# Reshaping a minibinder against serine acetyltransferase

An isoleucine, set between an arginine and a tyrosine on a short strand, marked the binding site on serine acetyltransferase from *Filimonas zeae*. The binder was a 67-residue miniprotein. All structures and changes in binding described here were predicted by computation, and none was measured.

Target sequence: MFFSLELPCTINIGPGLRIYHGIGLIVHEAVVIGKHCVLRQSTTIGNAKAGGGSPHIGDYVEVGCNVCIIGDVYVGNEVVIGAGSVIVKDIPSGVVVAGNPGRIIKTIKTL

Starting binder sequence: QLTLEEAFRKLDIRDYFSPDFKVKKVTFRQISKSGAKIAILKGDLGERHLLVLKKGDEYNFYPIEDQ

Predicted starting complex, target first:
């Protein structure tokens, strides 16, 4: 099996990360990822512009395949990001987000 | 301060994969210039993979799932 990952070893990642299909996964060095997250293939998490801010991903975030999380955005805890989504704005905790641009399609925190 | 091999030997593989998977051989391959590596675990039930990131004097291991 071949791997195509760009995950700098200096990246701040909490415990419990799982990666599904380690192909085309690119995470910028300034990104922060909380505990117990899931990342999938063909996904980019990074800056919009050189020298700009980088995403901060909370705890228990599940990221689908073919997702872009770009720029100075804060993704809360217990978030599910649907496959193919483009995330360019802050996402509150406890939601399912999908689309380009990403939008909240479900609240999961309180039923 | 542990070497990568020593850090790997301290792992309980059951924390990462099914208890049915028994490791017979491990090798390490560097996958980026920043020093990230893949641990390739071979056994009778096939291969399993861990992402290896060295942070200071510690090694962090993360499973890479195929299915």
């Amino acid at each position: 099996m071949f791997f195509s990952l760009e995950l700098p070893c200096t990246i701040n990642i909490g415990p419990g990360l799982r990666i599904y299909h380690g192909i085309g996964l690119i995470v910028h060095e300034a990104v922060v990822i909380g505990k117990h997250c899931v990342l999938r293939q063909s996904t980019t998490i990074g800056n919009a512009k050189a020298g700009g801010g980088s995403p901060h991903i909370g705890d228990y975030v599940e990221v689908g395949c073919n997702v872009c999380i770009i720029g100075d955005v804060y993704v809360g805890n217990e978030v599910v990001i649907g496959a193919g989504s483009v995330i360019v704005k802050d996402i509150p905790s406890g939601v399912v987000v999908a689309g380009n641009p990403g939008r909240i399609i479900k609240t999961i925190k309180t039923l | 301060q542990l070497t990568l091999e020593e850090a790997f030997r301290k792992l309980d593989i059951r924390d990462y994969f099914s208890p049915d998977f028994k490791v017979k051989k491990v090798t390490f391959r560097q996958i980026s210039k920043s020093g990230a590596k893949i641990a390739i675990l071979k056994g009778d039930l096939g291969e399993r993979h861990l992402l290896v990131l060295k942070k200071g004097d510690e090694y962090n291991f993360y499973p890479i799932e195929d299915q």

Each variant was made from the best binder so far, called the baseline, and compared with it.

## The paired strands and their neighbors

In a word, the prediction for Y62F was neutral. Tyr62, on the binder's fourth strand, lay against target Ile13 and Leu17, and phenylalanine kept both contacts. The hydroxyl appeared dispensable in this setting, and the baseline was unchanged.

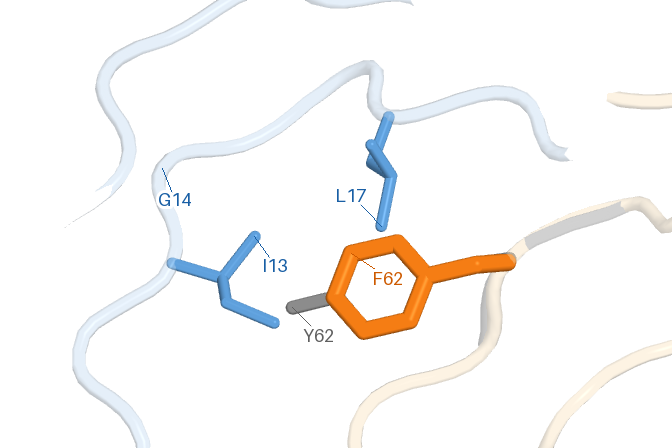
Y62F is shown with the old side chain in gray, the new one in orange, and target Ile13, Gly14 and Leu17 in blue. The close-ups each come from a single predicted structure, whose polar contacts are dashed; the text goes by what most predictions agree on, which may be fewer bonds.

L51F+P63W+D66S in the binder strengthened predicted binding. On the third strand, Phe51 added target Leu5 to the leucine's contacts with Leu7 and Ile19. On the fourth, Trp63 kept the proline's contact with target Arg18 and its backbone hydrogen bond to Ile19, while also packing against Ile19 and Tyr20. In the following loop, Ser66 lost the aspartate's backbone hydrogen bond to target His21, and binder Glu65 lost its salt bridge with target Arg18. Broader aromatic packing may have outweighed the losses, but no single mutation could be credited. All three entered the baseline.

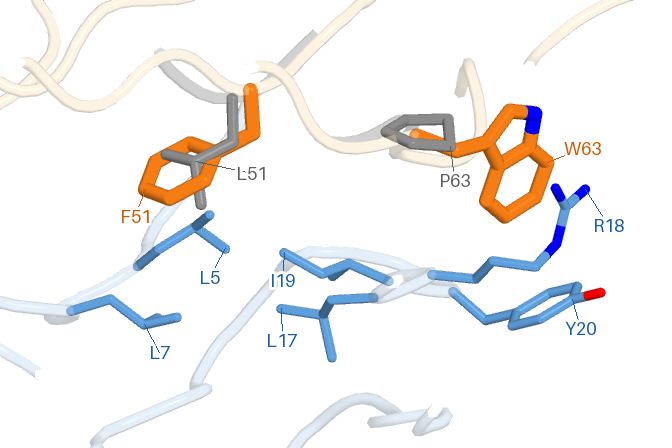
P63W and L51F are shown with target Leu5, Leu7, Leu17, Arg18, Ile19 and Tyr20.

Relative to the baseline, E65T made the predicted interaction stronger. Binder Glu65 had rested against target Tyr20 and hydrogen-bonded to Ile19 and His21. Threonine gave up the Tyr20 contact but extended the backbone-to-backbone bonding from target Ile19 to His21 and Gly22. Its β-branched side chain favors an extended conformation, which probably helped the chains pair. E65T was carried forward.

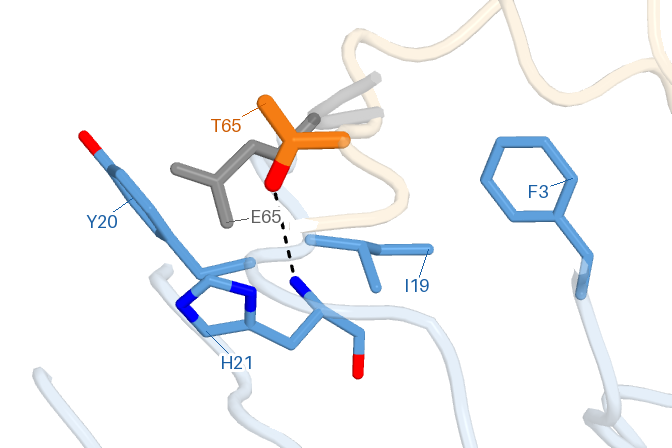
E65T is shown with target Phe3, Ile19, Tyr20 and His21.

The modeled complex suggested that Y62F, made on this new baseline, greatly loosened binding. The ring left target Ile13 for Leu7 and Ile19, keeping Leu17. The whole binder shifted, and its Ile31, Ile38 and Ile40 lost their hold on the target's N-terminal segment. The hydroxyl may have helped position the ring in this background, although it had been unnecessary earlier. Tyr62 was retained.

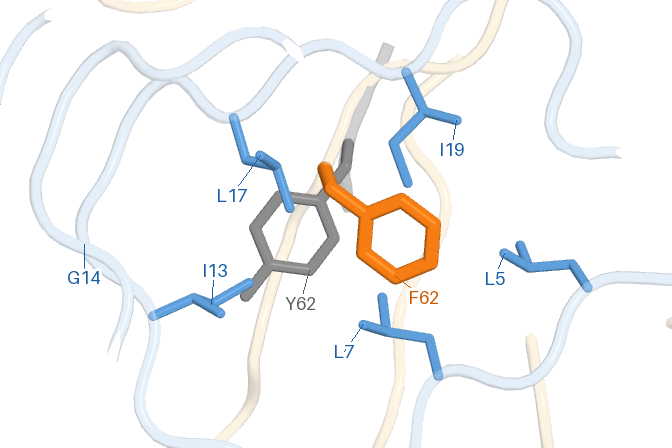
Y62F is shown with target Leu5, Leu7, Ile13, Gly14, Leu17 and Ile19.

## The face against the target's N-terminal segment

The predicted result of I38R was, in short, far worse. Ile38, on the binder's second strand, had packed against target Phe3, whereas arginine only grazed His21. Neighboring contacts with target Met1 and Leu5 also disappeared. A long, charged side chain seemed poorly suited to this nonpolar patch, and the mutation was dropped.

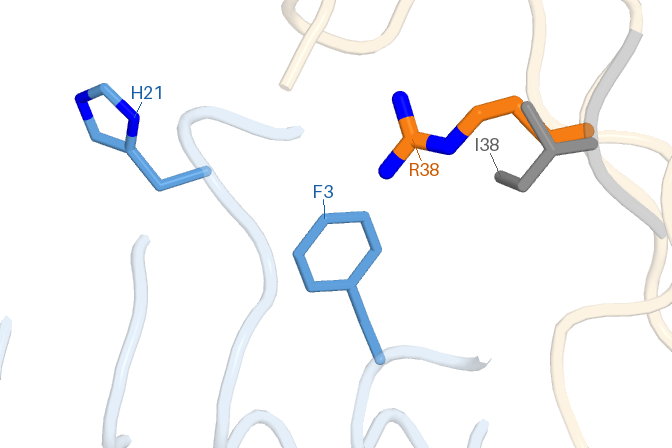
I38R is shown with target Phe3 and His21.

F51R in the binder sharply weakened predicted binding. Arginine exchanged the ring's packing against target Leu5, Leu7 and Ile19 for a hydrogen bond to the Leu5 backbone. The binder moved, losing other contacts with target Met1, Phe3 and Leu5. The new bond probably could not repay the cost of placing a charge among hydrocarbon side chains. The baseline stood.

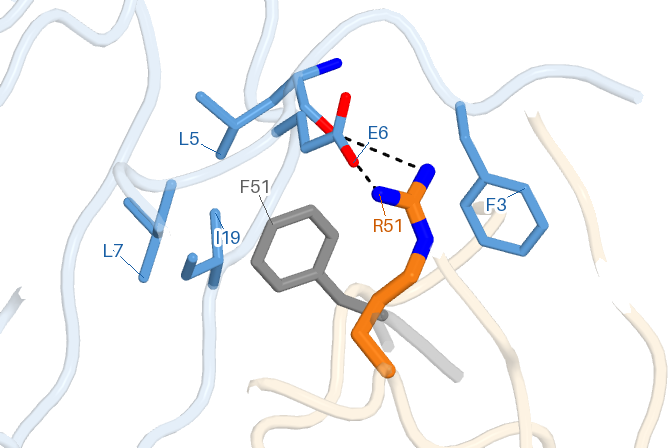
F51R is shown with target Phe3, Leu5, Glu6, Leu7 and Ile19.

## The rim and the center

Relative to the baseline, Y16H made the computed interaction neither stronger nor weaker. Tyr16, in a binder loop, only brushed target Arg18, and histidine did the same, so there was apparently little to gain or lose. The mutation was not kept.

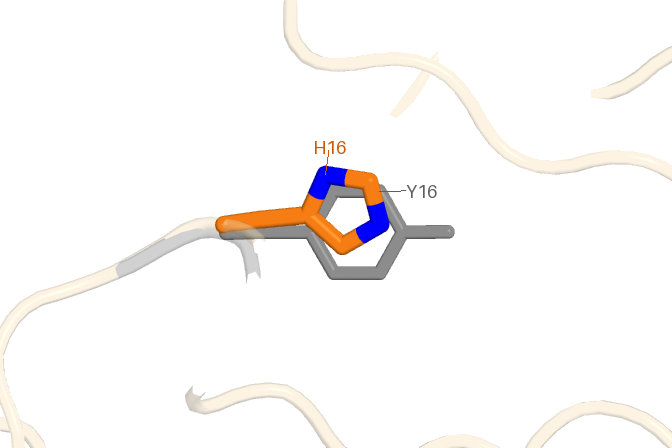
Y16H is shown with no target residue close enough to be drawn.

The model suggested that K54Y left binding about the same. Both lysine and tyrosine at this third-strand position made only glancing contact with target Cys9. Binder Lys55 lost a hydrogen bond to the backbone of target Ile11, at no evident cost. Lys54 stayed in the baseline.

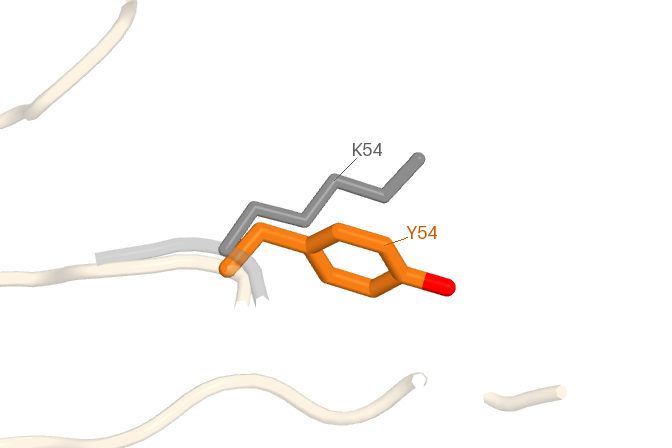
K54Y is shown with no target residue near enough to appear.

Put briefly, the prediction for I64Y was far worse. Ile64, on the binder's fourth strand, had nestled among target Phe3, Leu5, Ile19 and Gly22. With tyrosine, the binder could not be placed reliably on the target. The larger ring may have overfilled this space, though no dependable structure could confirm that. Ile64 was retained.

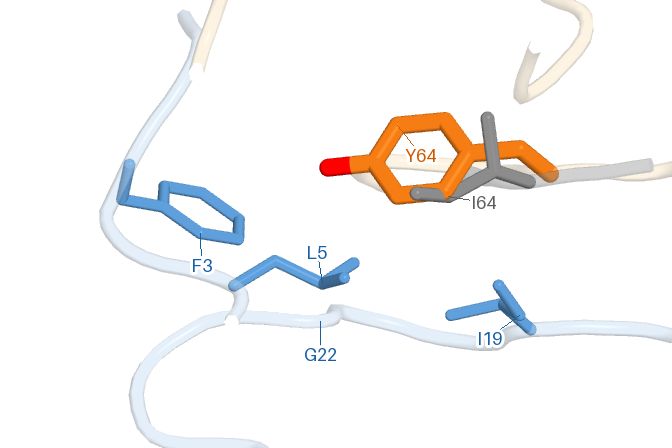
I64Y is shown with target Phe3, Leu5, Ile19 and Gly22.

Y16R in the binder's loop greatly weakened predicted binding and also left the arrangement of the complex uncertain. The tyrosine's marginal contact with target Arg18 did not explain so large a loss. Repulsion between arginines was one possibility, consistent with the tolerance of the usually uncharged histidine. The variant was discarded.

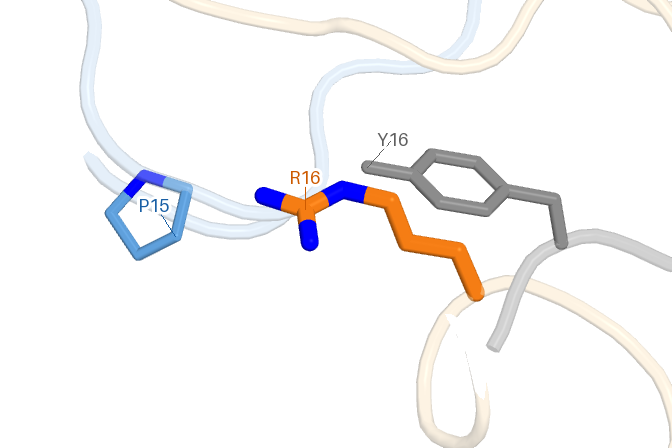
Y16R is shown with target Pro15.

## The third and fourth strands

Compared with the baseline, H49Y made the predicted interaction stronger. Like histidine, tyrosine on the third strand lay against target Met1 and Phe3, and binder Ile31 now reached that phenylalanine too. The larger ring plausibly covered this nonpolar patch more fully. H49Y joined the baseline.

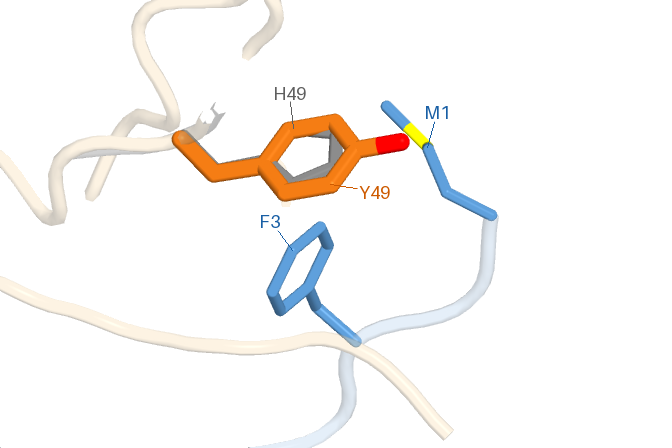
H49Y is shown with target Met1 and Phe3.

The modeled complex indicated that Y62F, now alongside binder Tyr49, loosened binding severely. The ring again traded target Ile13 for Leu7 and Ile19 while keeping Leu17. Binder Lys55 lost a hydrogen bond to the backbone of target Cys9, and binder Gln67 lost contact with target Ile23. Phenylalanine thus seemed costly when it strayed from Ile13. The baseline kept its tyrosine.

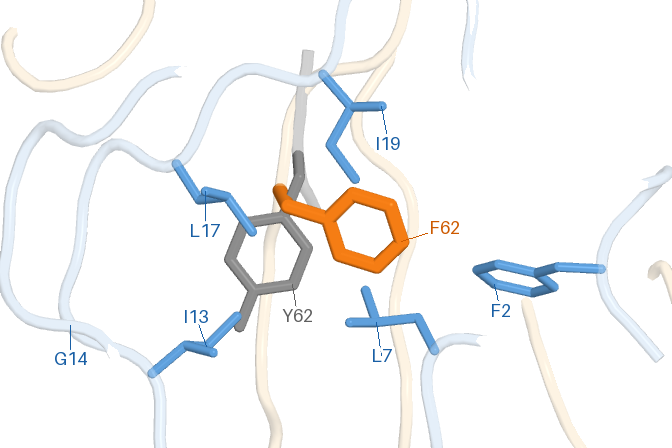
Y62F is shown with target Phe2, Leu7, Ile13, Gly14, Leu17 and Ile19.

One word summed up the prediction for W63Y: neutral. Tyrosine lost the tryptophan's packing against target Ile19 but preserved the backbone hydrogen bond to it and still spanned Arg18 and Tyr20. Either aromatic ring appeared adequate for that surface, and Trp63 remained in the baseline.

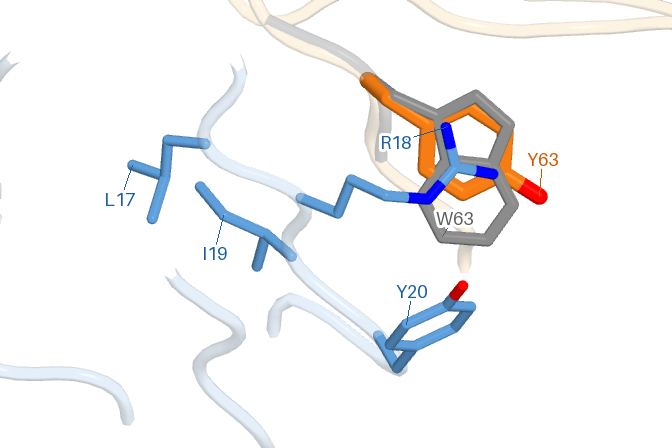
W63Y is shown with target Leu17, Arg18, Ile19 and Tyr20.

I40L+L53V+Q67K in the binder weakened predicted binding by a large margin. On the second strand, Leu40 kept the isoleucine's contact with target Met1. On the third, Val53 packed against target Cys9, where leucine had only skimmed Leu7, Pro8, Cys9 and Ile13. At the binder's C-terminus, Lys67 exchanged packing against target Ile23 for a backbone hydrogen bond to His21. Binder Ile31 also lost target Phe3, and binder Lys55 lost its bonds to the target backbone. The damage could not be assigned to one mutation, and none was kept.

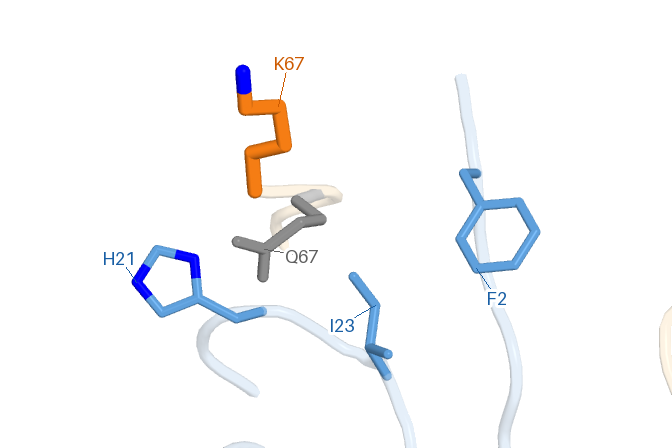
Q67K is shown with target Phe2, His21 and Ile23.

Relative to the baseline, F51L made the computed interaction stronger. The restored leucine only lightly touched target Leu5, Leu7 and Ile19, against which phenylalanine had packed. Binder Leu53 settled against target Cys9, while binder Ile64 lost target Leu5 and binder Lys55 lost its bonds to the target backbone. These contacts did not readily explain the gain, although the smaller side chain may have relieved crowding. The reversion was carried forward.

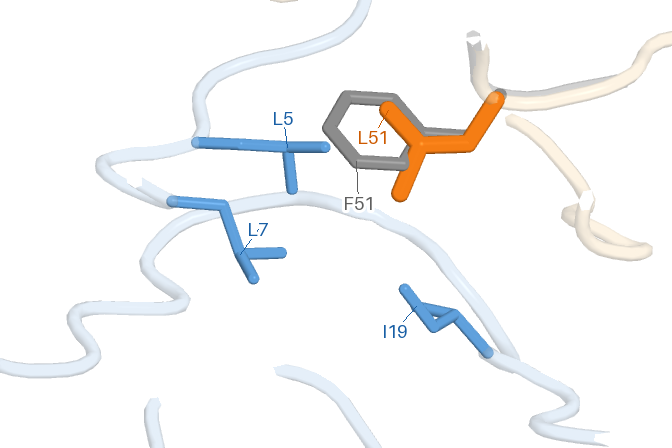
F51L is shown with target Leu5, Leu7 and Ile19.

The modeled complex suggested that Y62M loosened binding. Methionine kept the tyrosine's contact with target Leu17 but lost Ile13, as the unfavorable phenylalanine variants had. A flexible chain probably bridged these residues less well than the tyrosine ring. The baseline was unchanged.

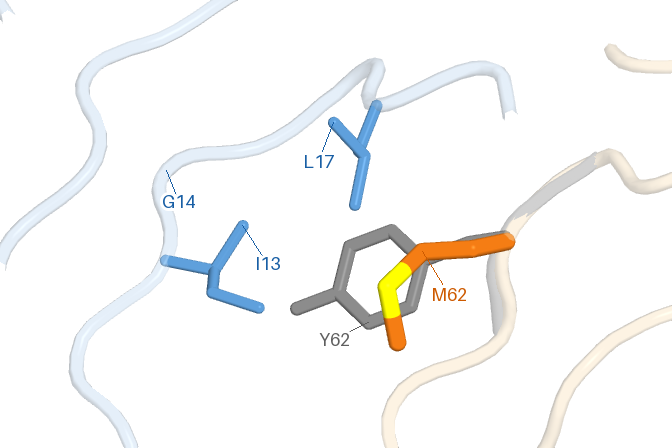
Y62M is shown with target Ile13, Gly14 and Leu17.

In a word, W63I was predicted to be worse. Isoleucine preserved the contact with target Arg18 and the backbone bond to Ile19, but no longer packed against Ile19 or Tyr20. Because tyrosine had shed the Ile19 packing without penalty, the missing Tyr20 contact was the likelier cause. The binder kept Trp63.

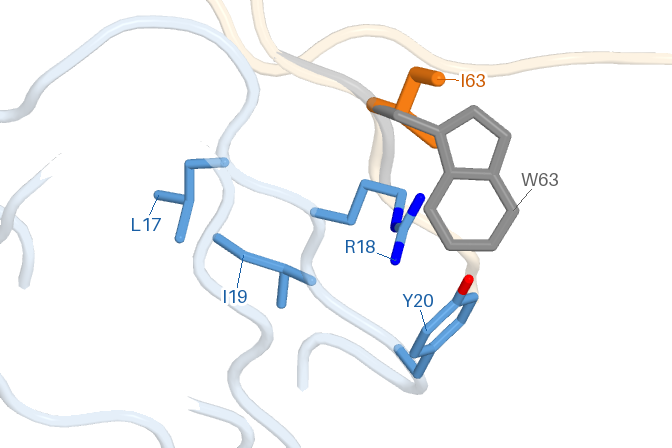
W63I is shown with target Leu17, Arg18, Ile19 and Tyr20.

L53V alone in the binder weakened predicted binding. Both side chains rested against target Cys9, so the contacts did not explain the difference, though the shorter valine may have filled the space less well. The result suggested that L53V had contributed to the earlier loss with I40L+L53V+Q67K. Leucine was retained.

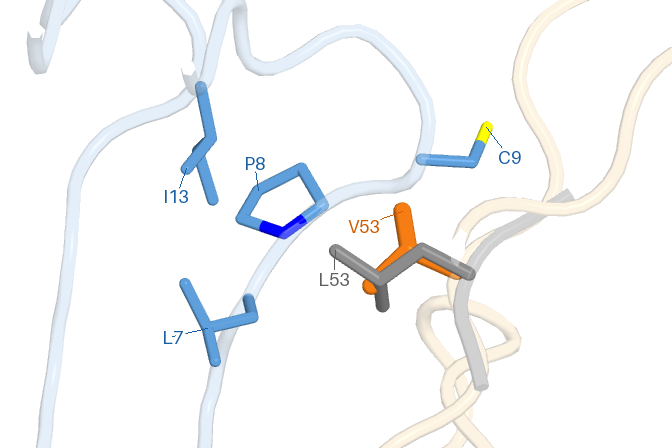
L53V is shown with target Leu7, Pro8, Cys9 and Ile13.

## The whole interface

The best design carried H49Y+W63 in place of proline, together with E65T+D66S, making it H49Y+P63W+E65T+D66S relative to the start. It was predicted to bind far better than the starting binder, and its interface was modeled with confidence.

Final binder sequence: QLTLEEAFRKLDIRDYFSPDFKVKKVTFRQISKSGAKIAILKGDLGERYLLVLKKGDEYNFYWITSQ

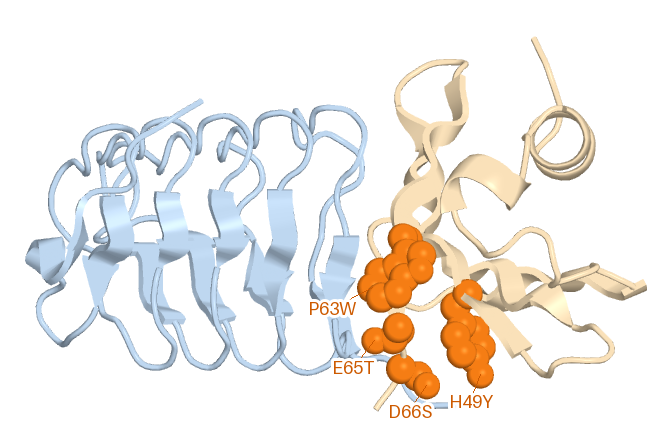
The final complex is shown with the target in pale blue, the binder in pale orange, and side chains that differ from the start as orange spheres.

The predictions favored a binder strand that paired with the target backbone at Ile19, His21 and Gly22, with threonine preferred to glutamate at binder position 65. Along that strand, they favored tyrosine at 62 to bridge target Ile13 and Leu17, tryptophan or tyrosine at 63 to span target Arg18 and Tyr20, and isoleucine at 64 to fit beside target Phe3 and Ile19. Nearby, they favored covering target Met1 and Phe3 with binder Tyr49 and nonpolar neighbors such as Ile38, and keeping leucine at binder positions 51 and 53.

The predictions disfavored arginine at binder positions 16, 38 and 51, tyrosine at 64, isoleucine at 63, valine at 53, and replacements at 62 that lost touch with target Ile13. Overall, they favored backbone pairing flanked by well-fitted nonpolar and aromatic side chains, which were not always the largest ones tried.